Editing a nanobody against a DUF86 domain-containing protein

The target is a DUF86 domain-containing protein from Thermosphaera aggregans.

Target sequence: MLDVSEKIISRATDLTNLLMLKYITMLEDLKVYEAEVESSDMSPEDKEATLSMINLLKNIVVKEIYSLAAEGLFNGNNAHEGVTF

Starting nanobody, numbered sequentially rather than by an antibody scheme: EVQLVESGGGLVQAGGSLRLSCAASGFTLSGALVYWYRQAPGKEREWVAAILPGDNTNYADSVKGRFTISRDNSKNTVYLQMNSLKPEDTAVYYCNVYLITSDKDVDKYWGQGTQVTVSS

This is the structural model for those sequences.
């Protein structure tokens, strides 16, 4: 029978992994959208504006991915050393 | 020529150990997000372990304390050391890699899988 705190930690770890995968999916989707814009018959002005917005969103998502990676898992990585709560 | 190849699977008795390798060619694993998944017959694929940029690691509760993920950049390889193996660890193990390029794109790679069978 698993301890309740162990179940909560397991769920938080699962949610953190899910969040990382959602950021990655957002980045994959932005690449698809970029390609669609580039191959479209939009005006050059509209293409430039749209691609600039896509690049901004890419930068934001990449920043979030590295930020989440730098924090590691939900402090479970600190189980080796006495991490207080 | 881009490849991601798992190896190191096999048949082992309960309590034994195996080390899986996930080796990349045609791209670098340095700084990549690398995940191990496994899929037992008749079950959904489940996440096992991750090594993230900066080498922070994360493990599913079912393997924590028994499995260790590590990265050797000199060999462009990620390892999954599996100790104290149990019959319920029997599955095909898959390596999954996400590489974020300097252009802020993501490349995704999957290996073909390696079978791990743990006999009681």
């Amino acid at each position: 029978m698993l301890d309740v705190s162990e179940k909560i930690i397991s769920r938080a770890t699962d949610l953190t992994n899910l969040l990382m995968l959602k950021y990655i999916t957002m980045l994959e989707d932005l690449k698809v959208y970029e390609a669609e814009v580039e191959s479209s018959d939009m005006s050059p002005e509209d293409k430039e504006a749209t691609l600039s917005m896509i690049n901004l969103l890419k930068n934001i998502v990449v920043k979030e991915i590295y930020s989440l990676a730098a924090e590691g898992l939900f402090n479970g990585n600190n189980a080796h050393e006495g991490v207080t709560f | 020529e881009v490849q991601l190849v798992e190896s190191g699977g096999g048949l082992v008795q309960a309590g034994g150990s195996l080390r899986l390798s996930c080796a990349a060619s045609g791209f670098t694993l340095s700084g990549a997000l690398v995940y191990w998944y496994r899929q037992a017959p008749g079950k959904e694929r489940e996440w096992v372990a991750a090594i993230l940029p900066g080498d922070n690691t994360n493990y599913a509760d079912s393997v924590k304390g028994r499995f260790t993920i590590s990265r050797d950049n000199s060999k462009n390889t990620v390892y999954l050391q599996m100790n104290s193996l149990k019959p319920e660890d029997t599955a095909v193990y898959y390596c999954n890699v996400y590489l974020i390029t300097s252009d802020k794109d993501v490349d995704k790679y999957w290996g073909q899988g390696t079978q791990v069978t743990v006999s009681s």

All structures and binding effects described here are computed predictions, not measurements.

1. The binder edits L33→F, K104→L and K108→S leave predicted binding about level with the starting design, the first baseline. In CDR1, F33 keeps leucine's contacts with target M20 and I65 and adds I24 and Y66. In CDR3, L104 adds target N59 to K58 and V62, while S108 gives up a salt bridge to target E28. These changes may offset one another or simply matter little.

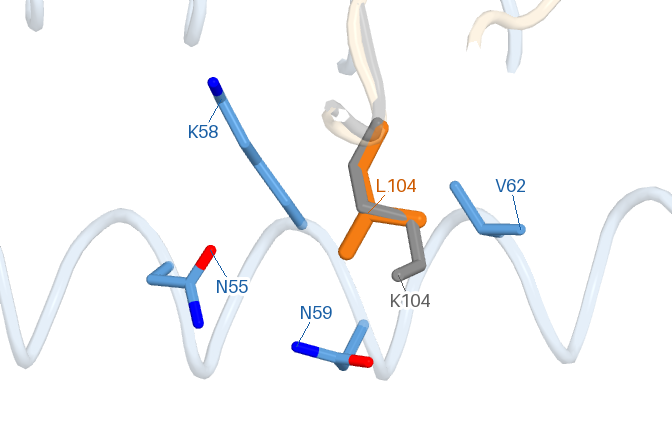
K104→L near target K58, N59 and V62, with the old side chain gray, the new one orange and target residues blue. Throughout, dashed lines are the polar contacts of just the one model drawn; some don't hold up in repeat predictions, and the text doesn't count them.

2. N58→H in CDR2 gives a predicted loss. Asparagine rests against target T13 and L73, whereas histidine keeps only T13. The ring seems to fit this site less well in the starting design.

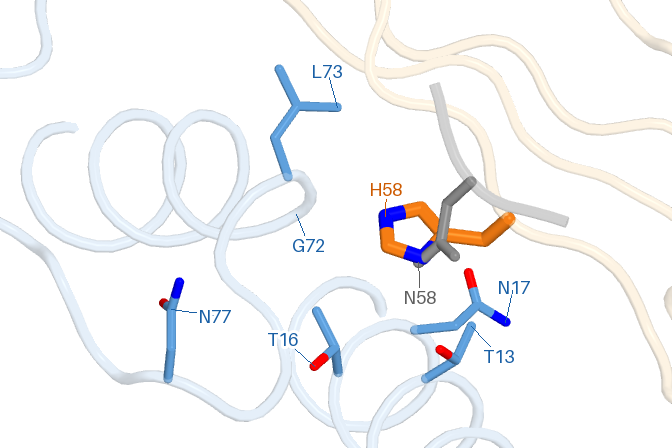
N58→H with target T13, T16, N17 and L73.

3. Combining L33→F with N58→H also brings a predicted loss. The complex cannot be modelled with confidence, so the fate of the contacts with target M20, I65, T13 and L73 is unknown. The histidine edit was unfavorable alone and may account for the result.

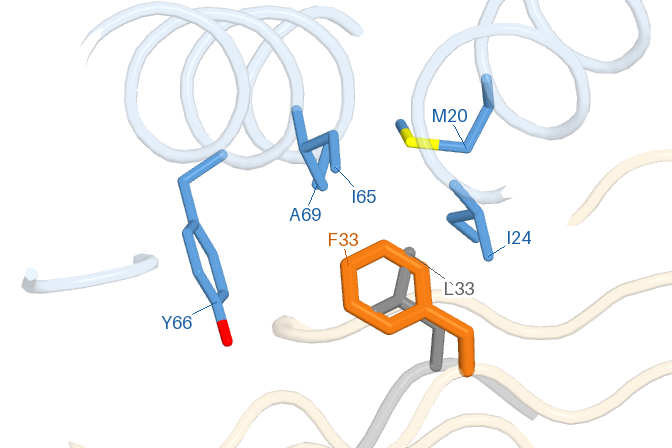
L33→F among target M20, I24, I65 and Y66.

4. A predicted loss follows L52→F in CDR2 with I100→F in CDR3. F52 meets target M20 and A69 just as leucine did. F100 retains target V62, I65 and Y66 but loses L27. Binder D103 gains hydrogen bonding to target N59, yet binder K104, D105 and V106 lose contact with target V62, K31 and E28, respectively. The bulkier ring at 100 may disturb the seating of CDR3, though neither edit is tested alone.

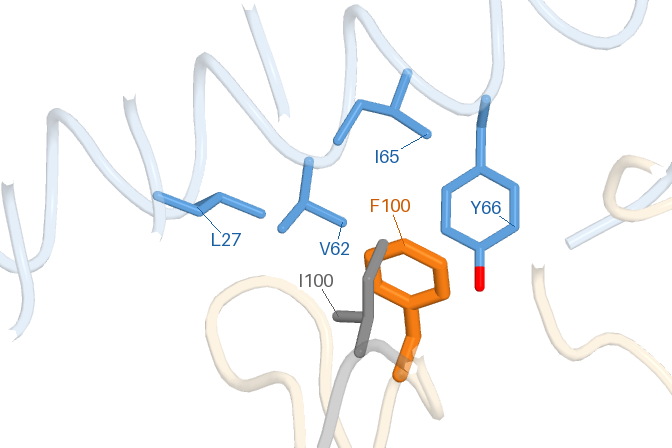
I100→F with target L27, V62, I65 and Y66.

5. With K108→R in CDR3, predicted binding is essentially unchanged. Arginine preserves the positive charge and the salt bridge to target E28. The baseline keeps lysine.

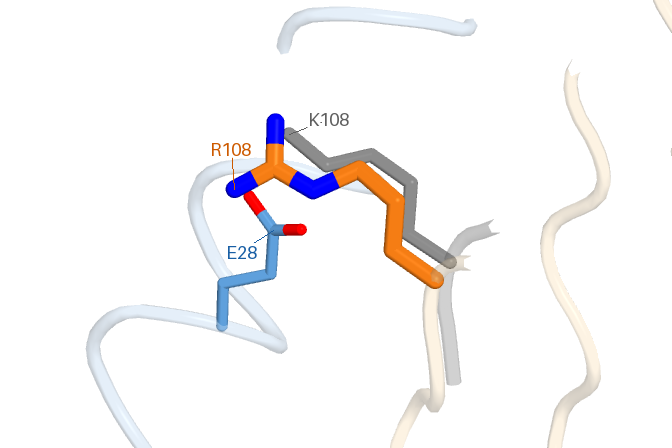
K108→R beside target E28.

6. P53→F in CDR2 produces a predicted loss. Proline lies against target Y66 and A69, and the variant has no reliable placement on the target. Phenylalanine may be too large here, or the loop may need proline's restricted backbone.

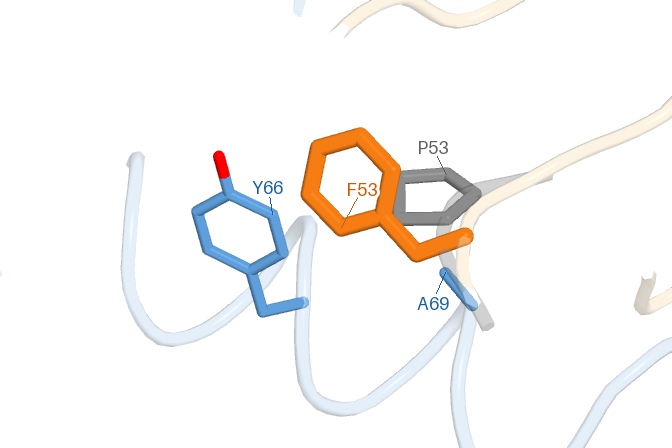
P53→F near target Y66 and A69, with the variant overlaid on the earlier design's pose.

7. L52→Y with D105→N yields a predicted gain and becomes the baseline. Y52 keeps the contacts with target M20 and A69 and adds a hydrogen bond to N17, which neither leucine nor phenylalanine side chains can make. Binder D105 formed a salt bridge with target K58 but sat near the like charge of E34. Neutral N105 hydrogen-bonds to K58 and stays against target K31, presumably without that repulsion. Binder N58 also gains a hydrogen bond to the backbone of target T13. Either edit, or both, could supply the gain.

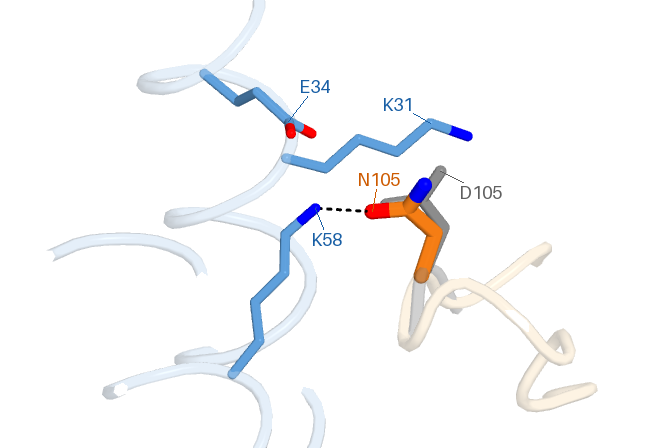
D105→N among target K31, E34 and K58.

8. D107→M in CDR3 makes no appreciable difference to predicted binding, and the baseline stands. Aspartate forms a salt bridge with target K31, which methionine only grazes. That ion pair apparently contributes little, as is common where water competes for charged groups.

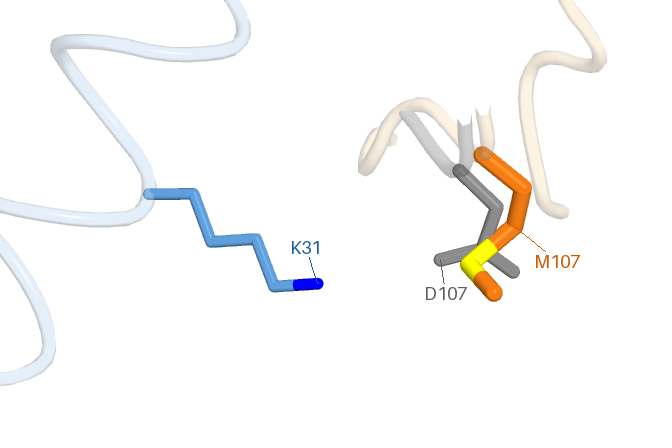
D107→M beside target K31.

9. The pair Y35→N and K108→R results in a predicted loss. In CDR1, Y35 lies against target L21, while the shorter asparagine loses that contact and merely brushes N17. R108 maintains the salt bridge to target E28. Since arginine was neutral on the earlier baseline, removal of the aromatic ring is the likelier cause.

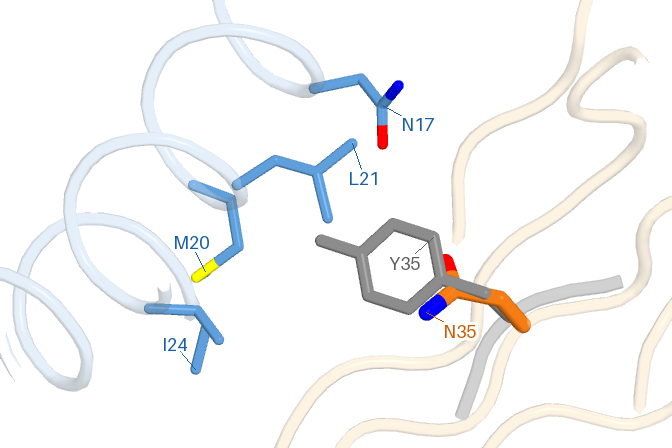
Y35→N with target N17, M20, L21 and I24.

10. N58→H, now made alongside Y52 and N105, gives a predicted gain and is carried forward. Histidine gives up asparagine's hydrogen bond to the backbone of target T13 but contacts both T13 and T16. Binder Y35 also gains a hydrogen bond to target N17. The same edit was unfavorable in design 2, so its value depends on the rest of the binder, perhaps on how Y52 seats CDR2.

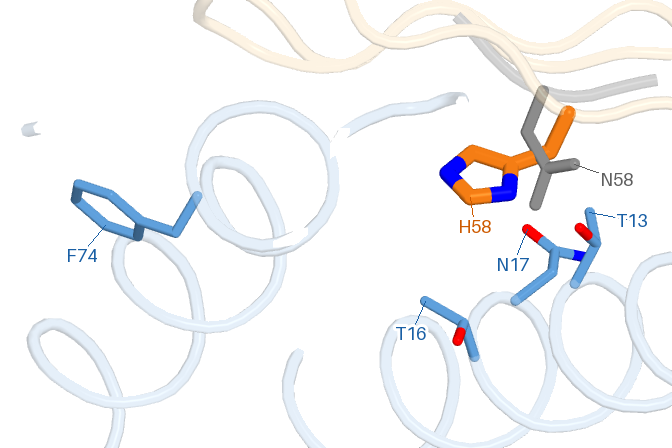
N58→H with target T13, T16 and N17.

11. Together, Y52→I, N56→G and I100→L cause a large predicted loss. No dependable model of the complex emerges. Isoleucine cannot make Y52's hydrogen bond to target N17, glycine lacks the side chain that bonded to the backbone of target A69, and leucine changes the branching beside target V62 and Y66. Their separate effects are unresolved.

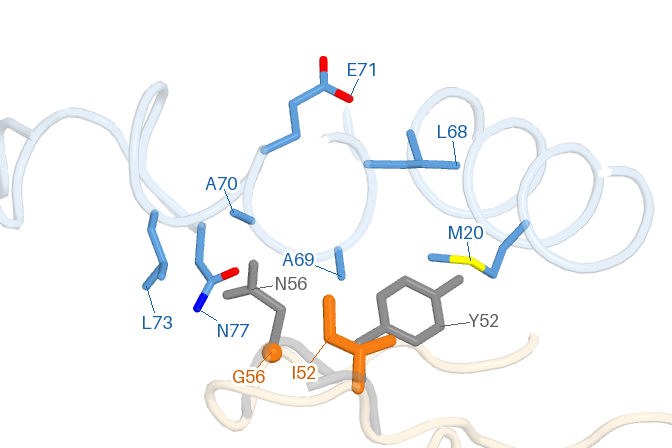
Y52→I and N56→G near target M20, A69 and L73, with the variant overlaid on the earlier design's pose.

12. For H58→T, the outcome is a predicted loss. Histidine sits against target T13 and T16, but threonine makes only glancing contact with T13 and N17. Binder L33 gains contact with target I65, which evidently does not compensate. Threonine is probably too short to cover this part of the helix.

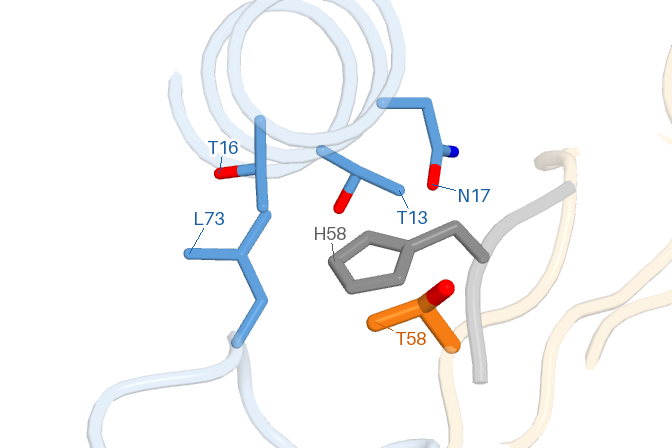
H58→T with target T13, T16 and N17.

13. D103→S and V106→A in CDR3 lead to a large predicted loss. S103, replacing an aspartate that hardly reached target K58, contacts it and hydrogen-bonds to target N59. A106 makes a backbone hydrogen bond to target K31 but loses valine's contacts with L27 and E28. The whole binder shifts: its Y35, W47 and H58 find new contacts, while its P53, N56 and K104 lose their hold on target Y66, A69 and K58, respectively. Valine may help fix the binder's position in a way that new hydrogen bonds cannot replace, though the edits are not separated.

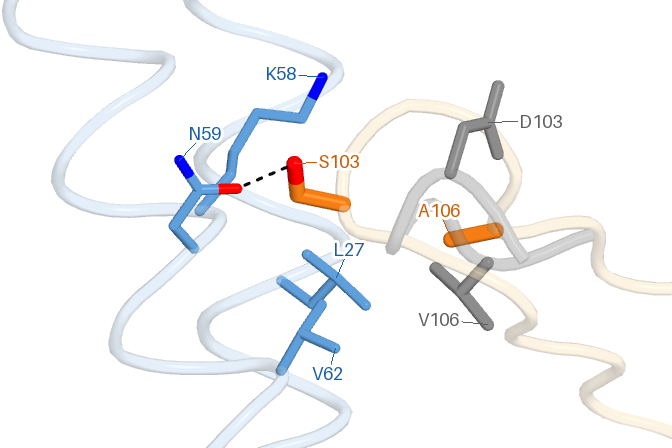
V106→A and D103→S near target L27, K58, N59 and V62, with the old binder overlaid on the new pose.

14. A large predicted loss accompanies G54→R, N56→Q and D107→S. In CDR2, R54 only skims target L73, and Q56 touches target A69 without asparagine's hydrogen bond to its backbone. S107 loses the salt bridge to target K31, but design 8 tolerated that. The CDR2 edits are therefore more suspect, possibly because the loop needs glycine's flexibility at 54.

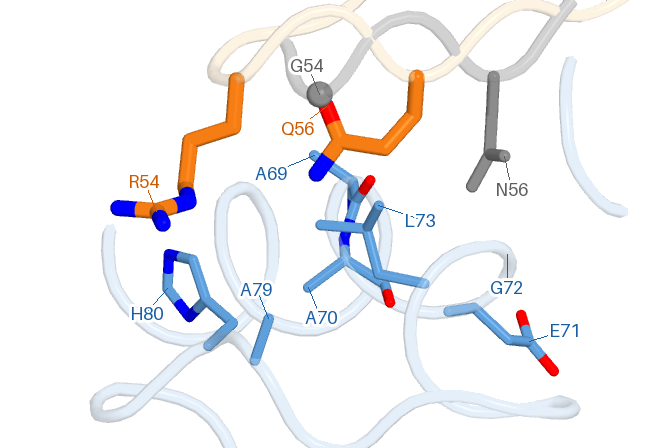
N56→Q and G54→R near target A69, G72 and L73.

15. N56→G, T101→D and K108→S deliver a predicted gain, making this the new baseline. G56 loses the hydrogen bond to target A69 and scarcely meets L73. Position 101 in CDR3 has no persistent target contact before or after, and S108 forfeits the salt bridge to target E28. The one new interaction is a backbone hydrogen bond between binder V106 and target K31. These contacts do not readily explain the gain, which may involve loop shape or overall charge.

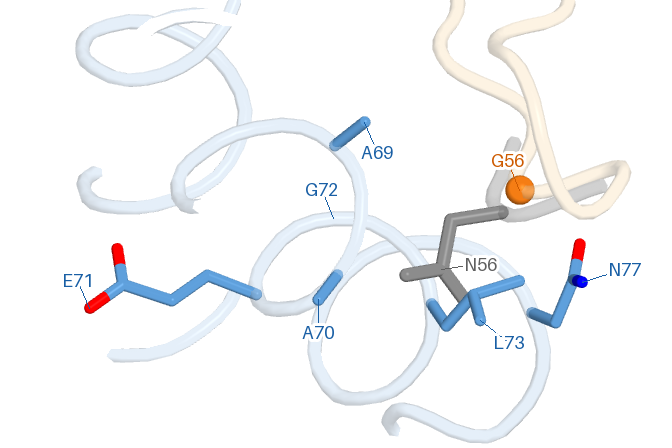
N56→G near target A69, G72 and L73.

16. T57→Q with I100→R incurs a large predicted loss. Binder T57 in CDR2 only fringes target G76 and N77, whereas I100 nestles among target L27, V62 and I65. The variant cannot be placed confidently, but a long, charged side chain in that hydrophobic patch is the more plausible cause.

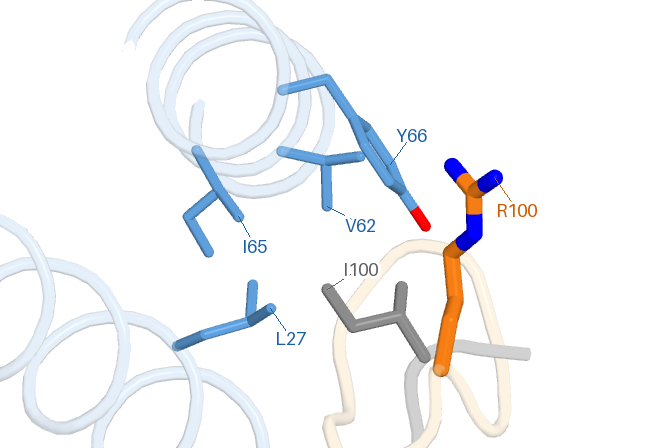
I100→R among target L27, V62, I65 and Y66, with the variant overlaid on the earlier design's pose.

17. The edits L33→R, T57→G and Y59→R give a large predicted loss. Again the modelled arrangement is uncertain. In the baseline, L33 rests against target M20, while the CDR2 residues T57 and Y59 make only marginal contacts, the latter with target D14. Arginine probably suits the nonpolar surface around M20 poorly, although the other edits may contribute.

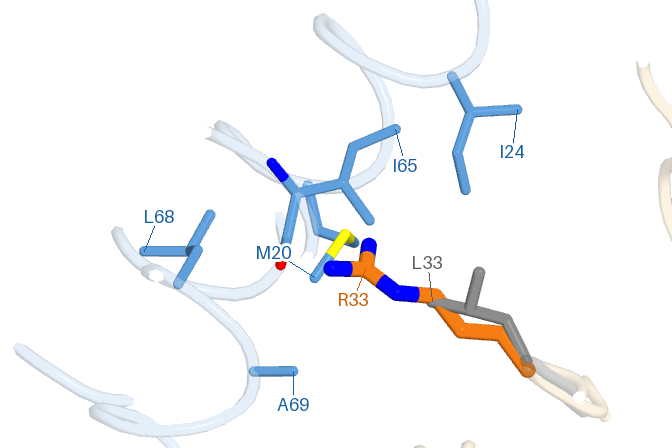
L33→R near target M20, I24 and I65, with the variant overlaid on the earlier design's pose.

18. Predicted binding holds steady with K104→A, and the edit is not kept. Alanine retains contact with target K58 and exchanges V62 for N59, while binder N105 loses contact with target K31. Neither lysine's length nor its charge seems necessary, consistent with the leucine in design 1.

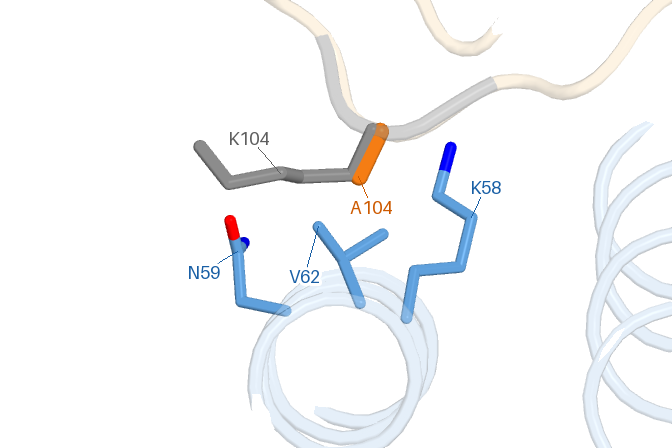
K104→A with target K58, N59 and V62.

19. G56→S brings no clear predicted change, so glycine stays. Serine restores the hydrogen bond to the backbone of target A69 and contacts G72 and L73. That bond appears to be optional.

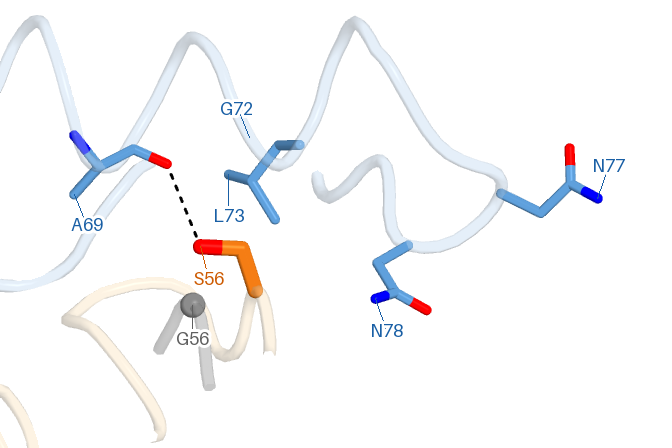
G56→S with target A69, G72 and L73.

Design 15 is the best overall, carrying L52→Y, N56→G, N58→H, T101→D, D105→N and K108→S. It shows a large predicted gain over the start, with moderate confidence in the modelled interface.

Final sequence: EVQLVESGGGLVQAGGSLRLSCAASGFTLSGALVYWYRQAPGKEREWVAAIYPGDGTHYADSVKGRFTISRDNSKNTVYLQMNSLKPEDTAVYYCNVYLIDSDKNVDSYWGQGTQVTVSS

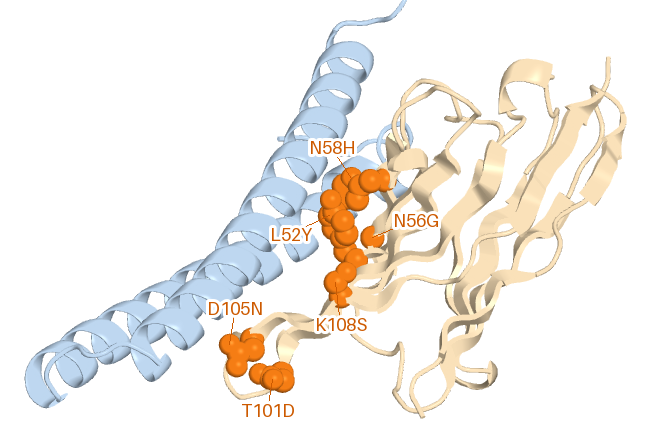
The final complex, with the target pale blue, the binder pale orange and side chains that differ from the start shown as orange spheres.

Against this helical surface, the predictions favor a hydrophobic center with polar contacts around it. Binder L33, Y35 and Y98 cover target M20, L21 and I24. Branched aliphatic residues, I100 and V106, meet target L27, with I100 also reaching V62 and I65, and compact P53 lies against target Y66. Around target N17, the favored arrangement has hydrogen bonds from binder Y35 and Y52 and contact from framework W47. With Y52 and N105 present, histidine is preferred at binder position 58, beside target T16. Neutral N105 appears to suit the mixed charges of target K31, E34 and K58.

Binder position 56 accepts small residues, and 104, 107 and 108 tolerate substitution, with the salt bridges from the last two appearing dispensable. The predictions disfavor phenylalanine at 53 and threonine at 58. On the weaker evidence of combined edits, they also argue against arginine at 33, 54 or 100, replacing isoleucine at 100 with leucine or phenylalanine, and shrinking Y35 or V106.